The target is a CdiI immunity protein domain-containing protein from Enterobacteriaceae: MINKFLDHLMAAYFNQDYDLFGETIEEVMEEYLKCEGPEHAKGLIEDCNNFINRNEDVELEFLNLYRFDFDPSLWGITAKQFLTMISAQACRYLDAEK

The starting binder is a nanobody of 118 residues: QVQLVETGGGLVQPGGSLKLSCAASGSTSSIVEMGWYRQAPGKQRELVATMFEDSPTISEDSVKGRFTISRDNAKNTVYLQMNSLKPEDTAVYYCNAVTNTGTFESYWGQGTQVTVSS

Computed backbone of the complex, before any changes:
Amino acid sequence: MINKFLDHLMAAYFNQDYDLFGETIEEVMEEYLKCEGPEHAKGLIEDCNNFINRNEDVELEFLNLYRFDFDPSLWGITAKQFLTMISAQACRYLDAEK
Amino acid sequence: QVQLVETGGGLVQPGGSLKLSCAASGSTSSIVEMGWYRQAPGKQRELVATMFEDSPTISEDSVKGRFTISRDNAKNTVYLQMNSLKPEDTAVYYCNAVTNTGTFESYWGQGTQVTVSS
């Protein structure tokens, strides 16, 4: 399954009751990492890197896949910025777990 | 490789102010986010504030209105202005940077002690 970990994050944490997990992208990610753990953090980073590096139009492809889950433009950022932000946070999480 | 050096910590009385600095050196053009975390004795490290690329700064609710993150024009130094300090703010404050060179990597400074005590 392509984007397995990114799909899960978007569907379970950013779509439905995301306000149960936090008011900001960073707060929602804190709950995701706490609940899912290092294996999901690693998979998410890989999915985000592949998404950014393998798609000619990251913004369009993100919209095509996830527009019903989460729209980064409503938060004032691009899809590439969003994917970079969550990857950065997951990377910091993995360093702290060492 | 990125190296981070924190300065500005110290002992201050409740209600006082401190300004922390974090200077990045090395491969700084690859930095996508810098931020401040803190760790109090017996607690887990917690987020204080971040500076993400061209995106707005995010601050933790517990310090909102008291702490401000900023960066210099060259974007390789971030500051944490801490006002109205409380004993609960006592912690080691760490600077973090995340780089993207095709892979994401995280770097931490050595930390600077902030102690709020009479």
């Amino acid at each position: 399954m392509i984007n397995k970990f990114l799909d899960h994050l978007m569907a379970a944490y950013f779509n439905q009751d995301y306000d149960l997990f936090g008011e900001t992208i960073e707060e929602v990610m804190e709950e995701y990492l706490k609940c899912e753990g290092p294996e999901h953090a690693k998979g998410l980073i890989e999915d985000c890197n592949n998404f950014i590096n393998r798609n000619e139009d990251v913004e369009l492809e993100f919209l095509n896949l996830y527009r019903f889950d989460f729209d980064p433009s409503l938060w004032g950022i691009t899809a590439k910025q969003f994917l970079t932000m969550i990857s950065a946070q997951a990377c910091r999480y993995l360093d702290a777990e060492k | 490789q990125v190296q981070l050096v924190e300065t500005g910590g110290g002992l201050v009385q409740p209600g006082g102010s401190l300004k922390l600095s974090c200077a990045a050196s090395g491969s700084t053009s690859s930095i996508v986010e810098m931020g401040w975390y803190r760790q109090a004795p017996g607690k887990q490290r917690e987020l204080v504030a971040t500076m993400f690329e061209d995106s707005p700064t995010i601050s933790e609710d517990s310090v909102k209105g008291r702490f401000t993150i900023s960066r210099d024009n060259a974007k390789n130094t971030v500051y944490l202005q801490m006002n109205s300090l409380k004993p609960e703010d006592t912690a080691v404050y760490y600077c973090n940077a995340v780089t993207n060179t095709g892979t994401f990597e995280s770097y931490w400074g050595q930390g600077t002690q902030v102690t709020v005590s009479s």

The site is largely helical. The target's Arg92 forms a salt bridge with the binder's Glu33 and is surrounded by binder residues Tyr37, Asn96, Val98 and Trp108. Nearby, the binder's CDR2 and CDR3 loops each lay a phenylalanine against the target. Numbering runs sequentially along each chain, without an antibody scheme.

Every structure and every effect on binding here comes from computation, not measurement. Each mutant is built on and compared with the reference, the best design so far, which is initially the starting nanobody.

What happens with proline in place of Val32, glycine in place of Val98 and threonine in place of Ser106? Val32, in CDR1, rests on the target's Thr84. In CDR3, Val98 lies against the target's Ala88 and Arg92, while Ser106 touches Cys91 and hydrogen-bonds to Asp95. Together the changes are expected to reduce affinity, and no reliable bound arrangement emerges. Lost valine packing or altered loop flexibility could be responsible, but the three effects cannot be separated.

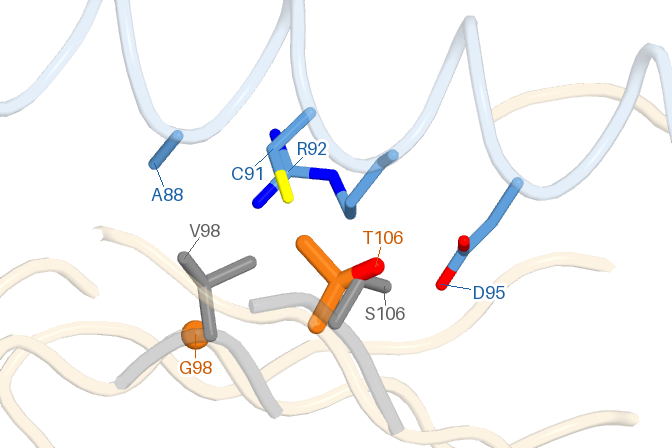
Threonine in place of Ser106 and glycine in place of Val98, overlaid on the reference pose near target Ala88, Cys91, Arg92 and Asp95, with old side chains gray, new ones orange and target residues blue. These views use one predicted model apiece and draw its polar contacts as dashes; some don't hold up in repeat predictions, and the text doesn't count them.

How does leucine fare in place of Phe104? This CDR3 ring sits against the target's Ile45, Asn49, Thr84 and Ser87. The change is predicted to destabilize the complex, leaving the binder's position uncertain. Leucine is also hydrophobic, but probably cannot cover the same surface as a broad, flat ring.

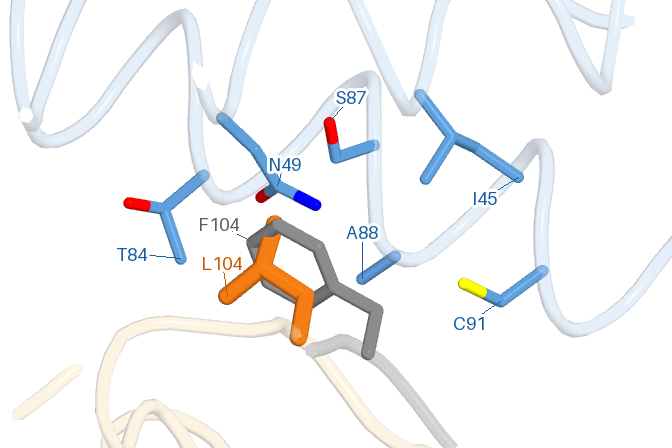
Leucine in place of Phe104, near target Ile45, Asn49, Thr84 and Ser87.

What does aspartate do in place of Gly102, a CDR3 residue that only grazes the target's Asn49 and Asn53? Predicted affinity stays about the same, and the reference is kept. The aspartate brushes Asn49, and the binder's Asn100 gains a hydrogen bond to that residue. This lightly engaged position seems to have room for a polar side chain.

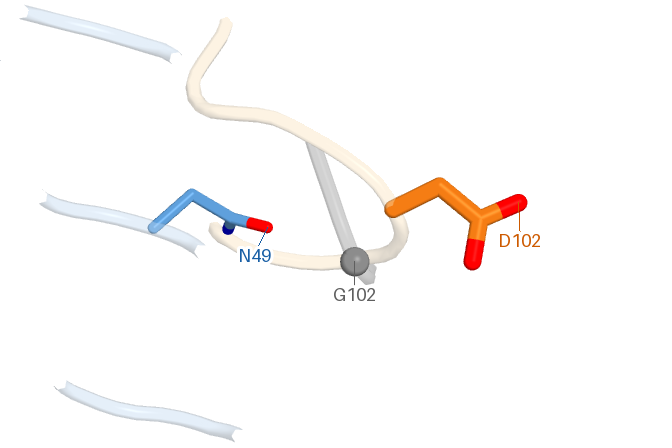
Aspartate in place of Gly102 beside target Asn49, with the old binder overlaid on the new pose.

What about glutamine in place of Glu53, which makes faint contact from CDR2 with the target's Gln81? This is computed to be unfavorable, and the mutant cannot be placed with confidence. The change removes a negative charge while preserving shape, but so faint a contact does not explain the result.

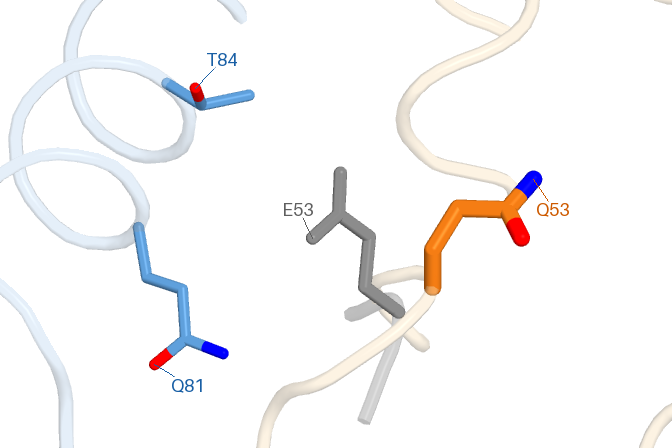
Glutamine in place of Glu53, near target Gln81 and Thr84.

How does the complex respond to glycine in place of Asp54, a CDR2 residue with no lasting target contact? The change is computed to be roughly neutral and is not kept. Glycine makes no steady contact either, so there is presumably little here to lose.

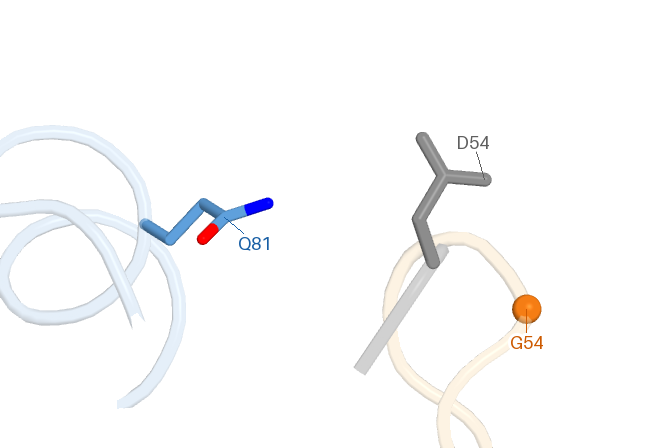
Glycine in place of Asp54, near target Gln81.

What comes of combining arginine in place of Thr57, aspartate in place of Gly102 and methionine in place of Ser106? Thr57, in CDR2, has no steady partner. Gly102 skims the target's Asn49 and Asn53, and Ser106 meets its Cys91 and Asp95. The combination is expected to enhance affinity greatly, and it becomes the reference.

Arg57 lies along the target's Glu26 and forms a salt bridge with Glu30, while Asp102 makes a backbone hydrogen bond to Asn49. Met106 trades serine's hydrogen bond for packing against the target's Cys91, Arg92 and Asp95. Elsewhere, the binder's Glu53 settles against Gln81, while its Tyr37 and Asn96 stop packing on Arg92. Complementary charge and wider coverage plausibly help, though no single change can take the credit.

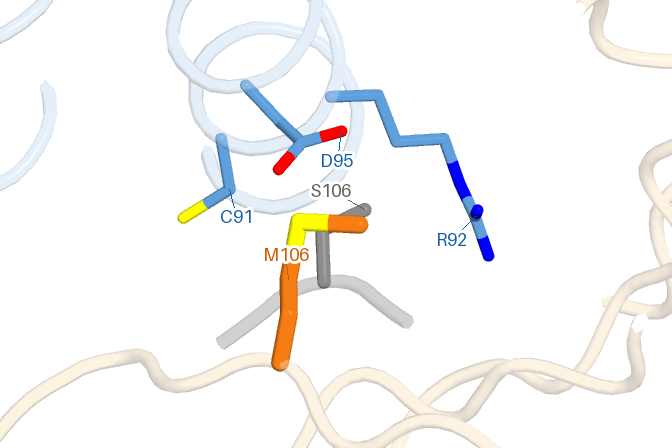
Methionine in place of Ser106, near target Cys91, Arg92 and Asp95.

What follows from glycine in place of Asp102, serine in place of Thr103 and serine in place of Met106? Of these CDR3 residues, Asp102 bonds to the target's Asn49, Thr103 brushes it, and Met106 covers Cys91, Arg92 and Asp95. A large reduction in affinity is expected, with no dependable pose. Arg57 is still present, so it cannot sustain the gain in this setting. Losing methionine's reach may matter, but so may either other change.

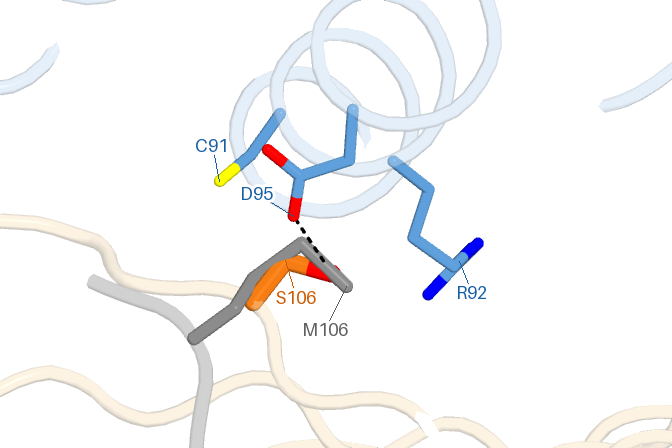
Serine in place of Met106, near target Cys91, Arg92 and Asp95.

What is the effect of aspartate in place of Glu33, methionine in place of Phe52 and asparagine in place of Asp102? Glu33, in CDR1, pairs with the target's Arg92. Phe52, in CDR2, covers the target's Gln81, Thr84 and Met85, and Asp102 bonds to Asn49. The set is predicted to destabilize the complex severely, and the binding geometry is unresolved. Each change looks conservative, yet a shorter acid may fall short of Arg92, and a flexible chain may substitute poorly for a ring.

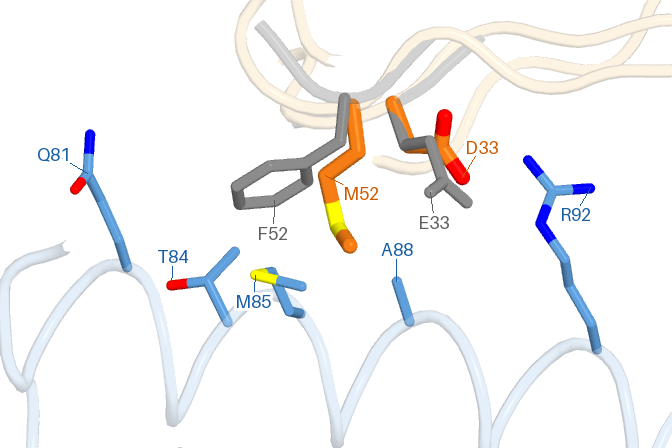
Methionine in place of Phe52 and aspartate in place of Glu33, overlaid on the reference pose near target Gln81, Thr84, Met85 and Arg92.

How does tyrosine do in place of Arg57, which contacts the target's Glu26 and Glu30? It is computed to be strongly unfavorable, with no convincing placement of the binder. Tyrosine offers bulk but cannot form a salt bridge, which suggests that this acidic patch favors positive charge.

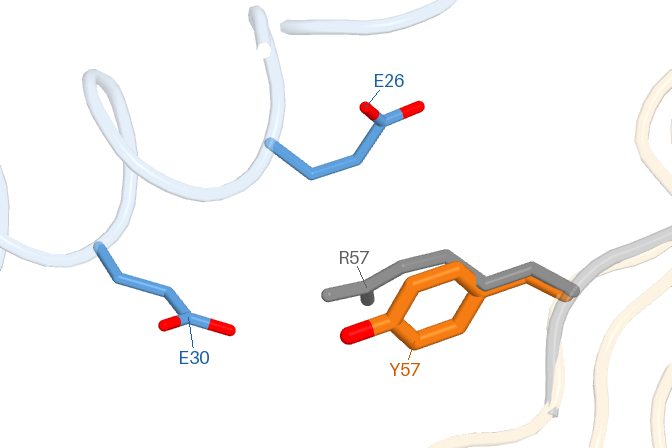
Tyrosine in place of Arg57, overlaid on the reference pose near target Glu26 and Glu30.

What happens with serine in place of Phe52, the ring over the target's Gln81, Thr84 and Met85? The change is expected to reduce affinity sharply, and no trustworthy pose is found. A small polar side chain would likely leave that surface uncovered.

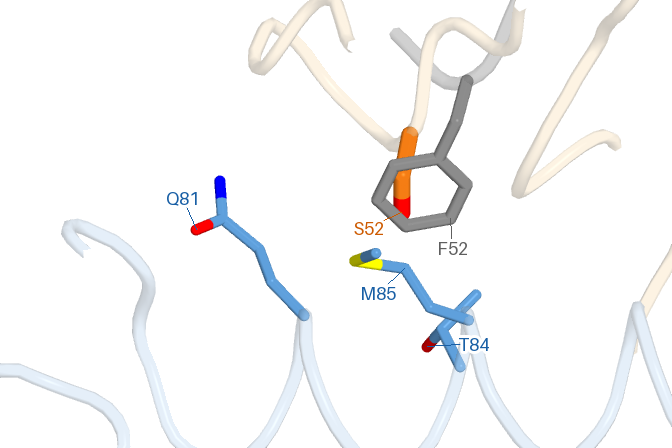
Serine in place of Phe52, near target Gln81, Thr84 and Met85.

And with proline in place of Phe52, facing the same three target residues? Heavy destabilization is predicted, again without a clear pose. Proline is nonpolar, but its compact ring lacks phenylalanine's reach and may also distort the backbone.

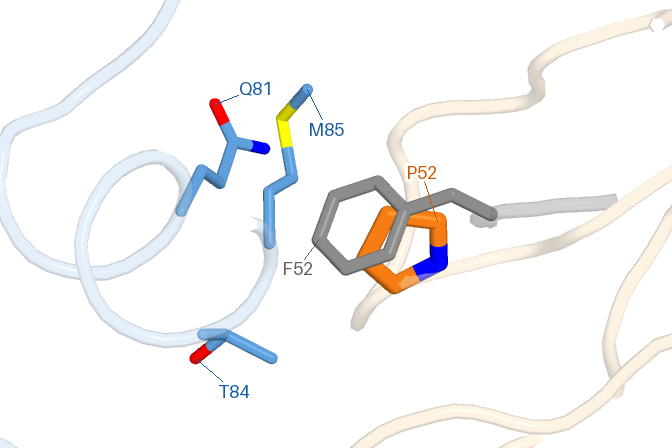
Proline in place of Phe52, near target Gln81, Thr84 and Met85.

What does arginine do in place of Asn100, a CDR3 residue in light contact with the target's Asn49? It is predicted to stabilize the complex and is carried forward in the new reference. Arg100 hydrogen-bonds to the target's Asn49 and Asn53 and packs against Asn49 and Ile52. Its long chain and hydrogen-bonding tip apparently suit this mixed surface well enough to outweigh the nearby positive charge of the target's Lys80.

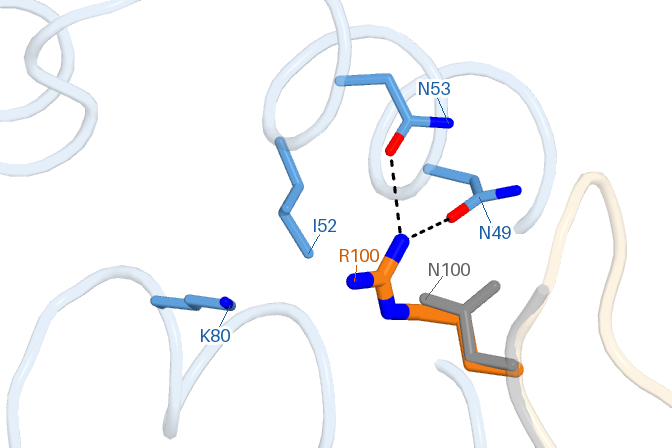
Arginine in place of Asn100, near target Asn49, Ile52, Asn53 and Lys80.

With Arg100 present, how does tyrosine fare in place of Arg57, the partner of the target's Glu26 and Glu30? Once more it is expected to reduce affinity greatly, and the pose is uncertain. The added CDR3 contacts do not seem to compensate for losing the charge in CDR2.

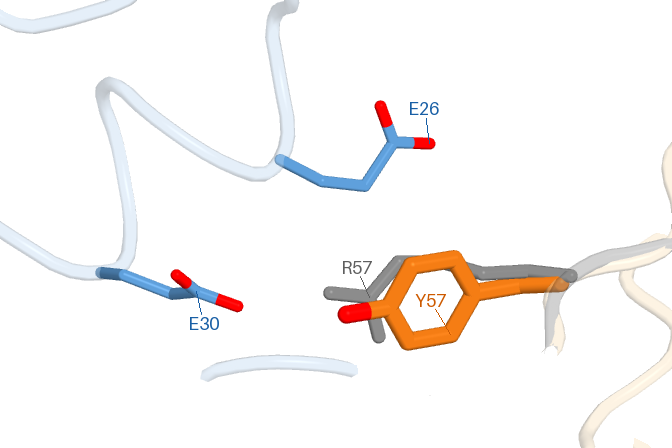
Tyrosine in place of Arg57, overlaid on the reference pose beside target Glu26 and Glu30.

What results from arginine in place of Thr50, tyrosine in place of Phe52 and asparagine in place of Val98? Thr50, in CDR2, touches the target's Arg92. Phe52 covers its Gln81, Thr84 and Met85, and Val98 meets Ala88 and Arg92. The mutant is computed to be highly unfavorable and has no reliable pose. Arg50 could repel the target's Arg92, and the other changes put polar groups into packed positions. Whether tyrosine alone would be tolerated remains unknown.

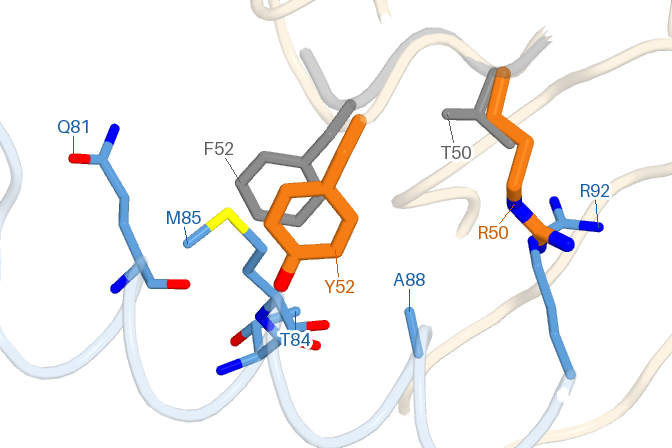
Tyrosine in place of Phe52 and arginine in place of Thr50, overlaid on the reference pose near target Gln81, Thr84, Met85 and Arg92.

What about aspartate in place of Phe52, opposite the target's Gln81, Thr84 and Met85? This is predicted to destabilize the complex substantially, leaving no credible bound model. Like serine and proline, aspartate is probably too small, and it also brings a charge toward the nonpolar Met85.

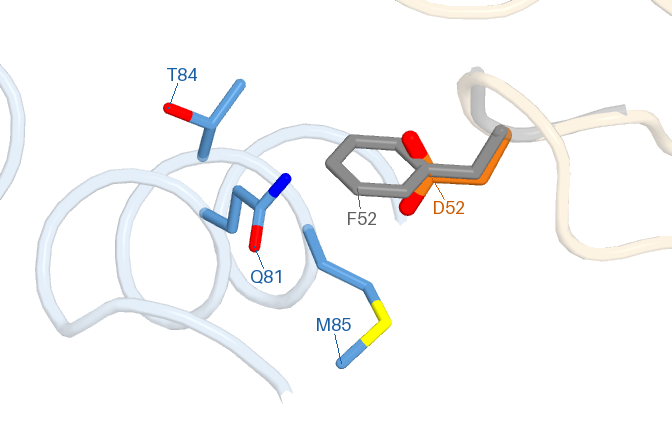
Aspartate in place of Phe52, near target Gln81, Thr84 and Met85.

How does phenylalanine fare in place of Ser55, a CDR2 residue without a steady target contact? It is expected to enhance affinity, and this mutant takes over as the reference. The ring rests on Ile77 in a target loop, likely extending the interface onto a hydrophobic surface that serine could not reach.

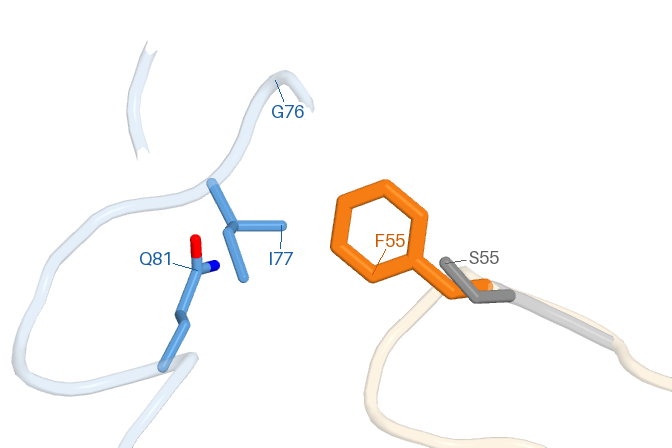
Phenylalanine in place of Ser55, near target Gly76, Ile77 and Gln81.

What comes of asparagine in place of Arg57, glycine in place of Ser59 and leucine in place of Arg100? In this reference, Arg57 makes its salt bridge with the target's Glu26, which CDR2's Ser59 also grazes. Arg100 engages the target's Asn49, Ile52 and Asn53. The combination is computed to be very unfavorable. Asn57 still touches Glu26 but has no salt bridge, Gly59 has no steady contact, and Leu100 only brushes Asn49 and Ile52. The binder's Phe104 also loses its packing on Asn49. The missing polar bonds of both arginines are a likely cause, though the changes act together.

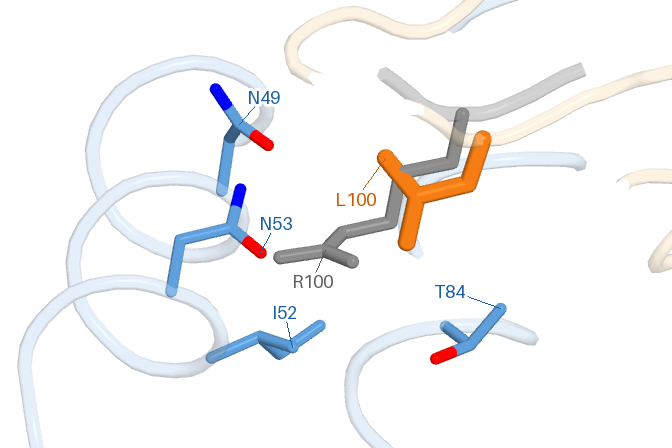
Leucine in place of Arg100, near target Asn49, Ile52 and Asn53.

The best design overall carries Phe55, Arg57, Arg100, Asp102 and Met106. It has a confidently modelled interface and is expected to bind far more strongly than the starting nanobody.

Its sequence is: QVQLVETGGGLVQPGGSLKLSCAASGSTSSIVEMGWYRQAPGKQRELVATMFEDFPRISEDSVKGRFTISRDNAKNTVYLQMNSLKPEDTAVYYCNAVTRTDTFEMYWGQGTQVTVSS

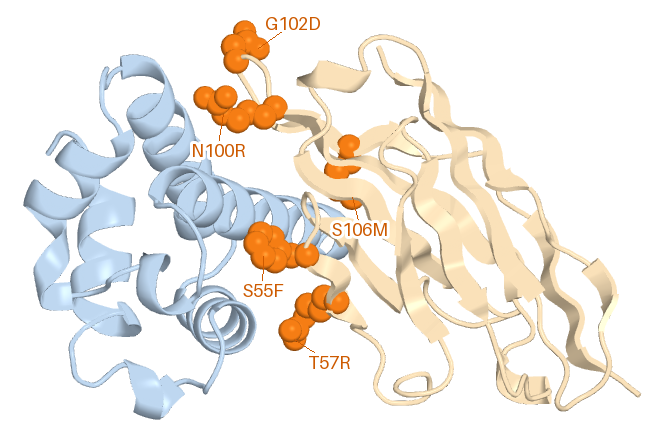
The whole final complex, with the target pale blue, the binder pale orange and side chains that differ from the start as orange spheres.

For this target, the predictions favor phenylalanine at three binder positions: 52 over the target's Gln81, Thr84 and Met85, 104 against its Ile45, Asn49 and Ser87, and 55 on its Ile77. They favor arginine at binder position 57, facing the target's acidic Glu26 and Glu30, and at position 100, hydrogen-bonding to its Asn49 and Asn53.

Around the target's Arg92, the favored design keeps an acidic Glu33 and a nonpolar Val98 and adds a long Met106. These binder residues, like Asp102, have support only from combined changes. The predictions argue against smaller side chains at binder positions 52 and 104, tyrosine in place of Arg57, and glutamine in place of Glu53.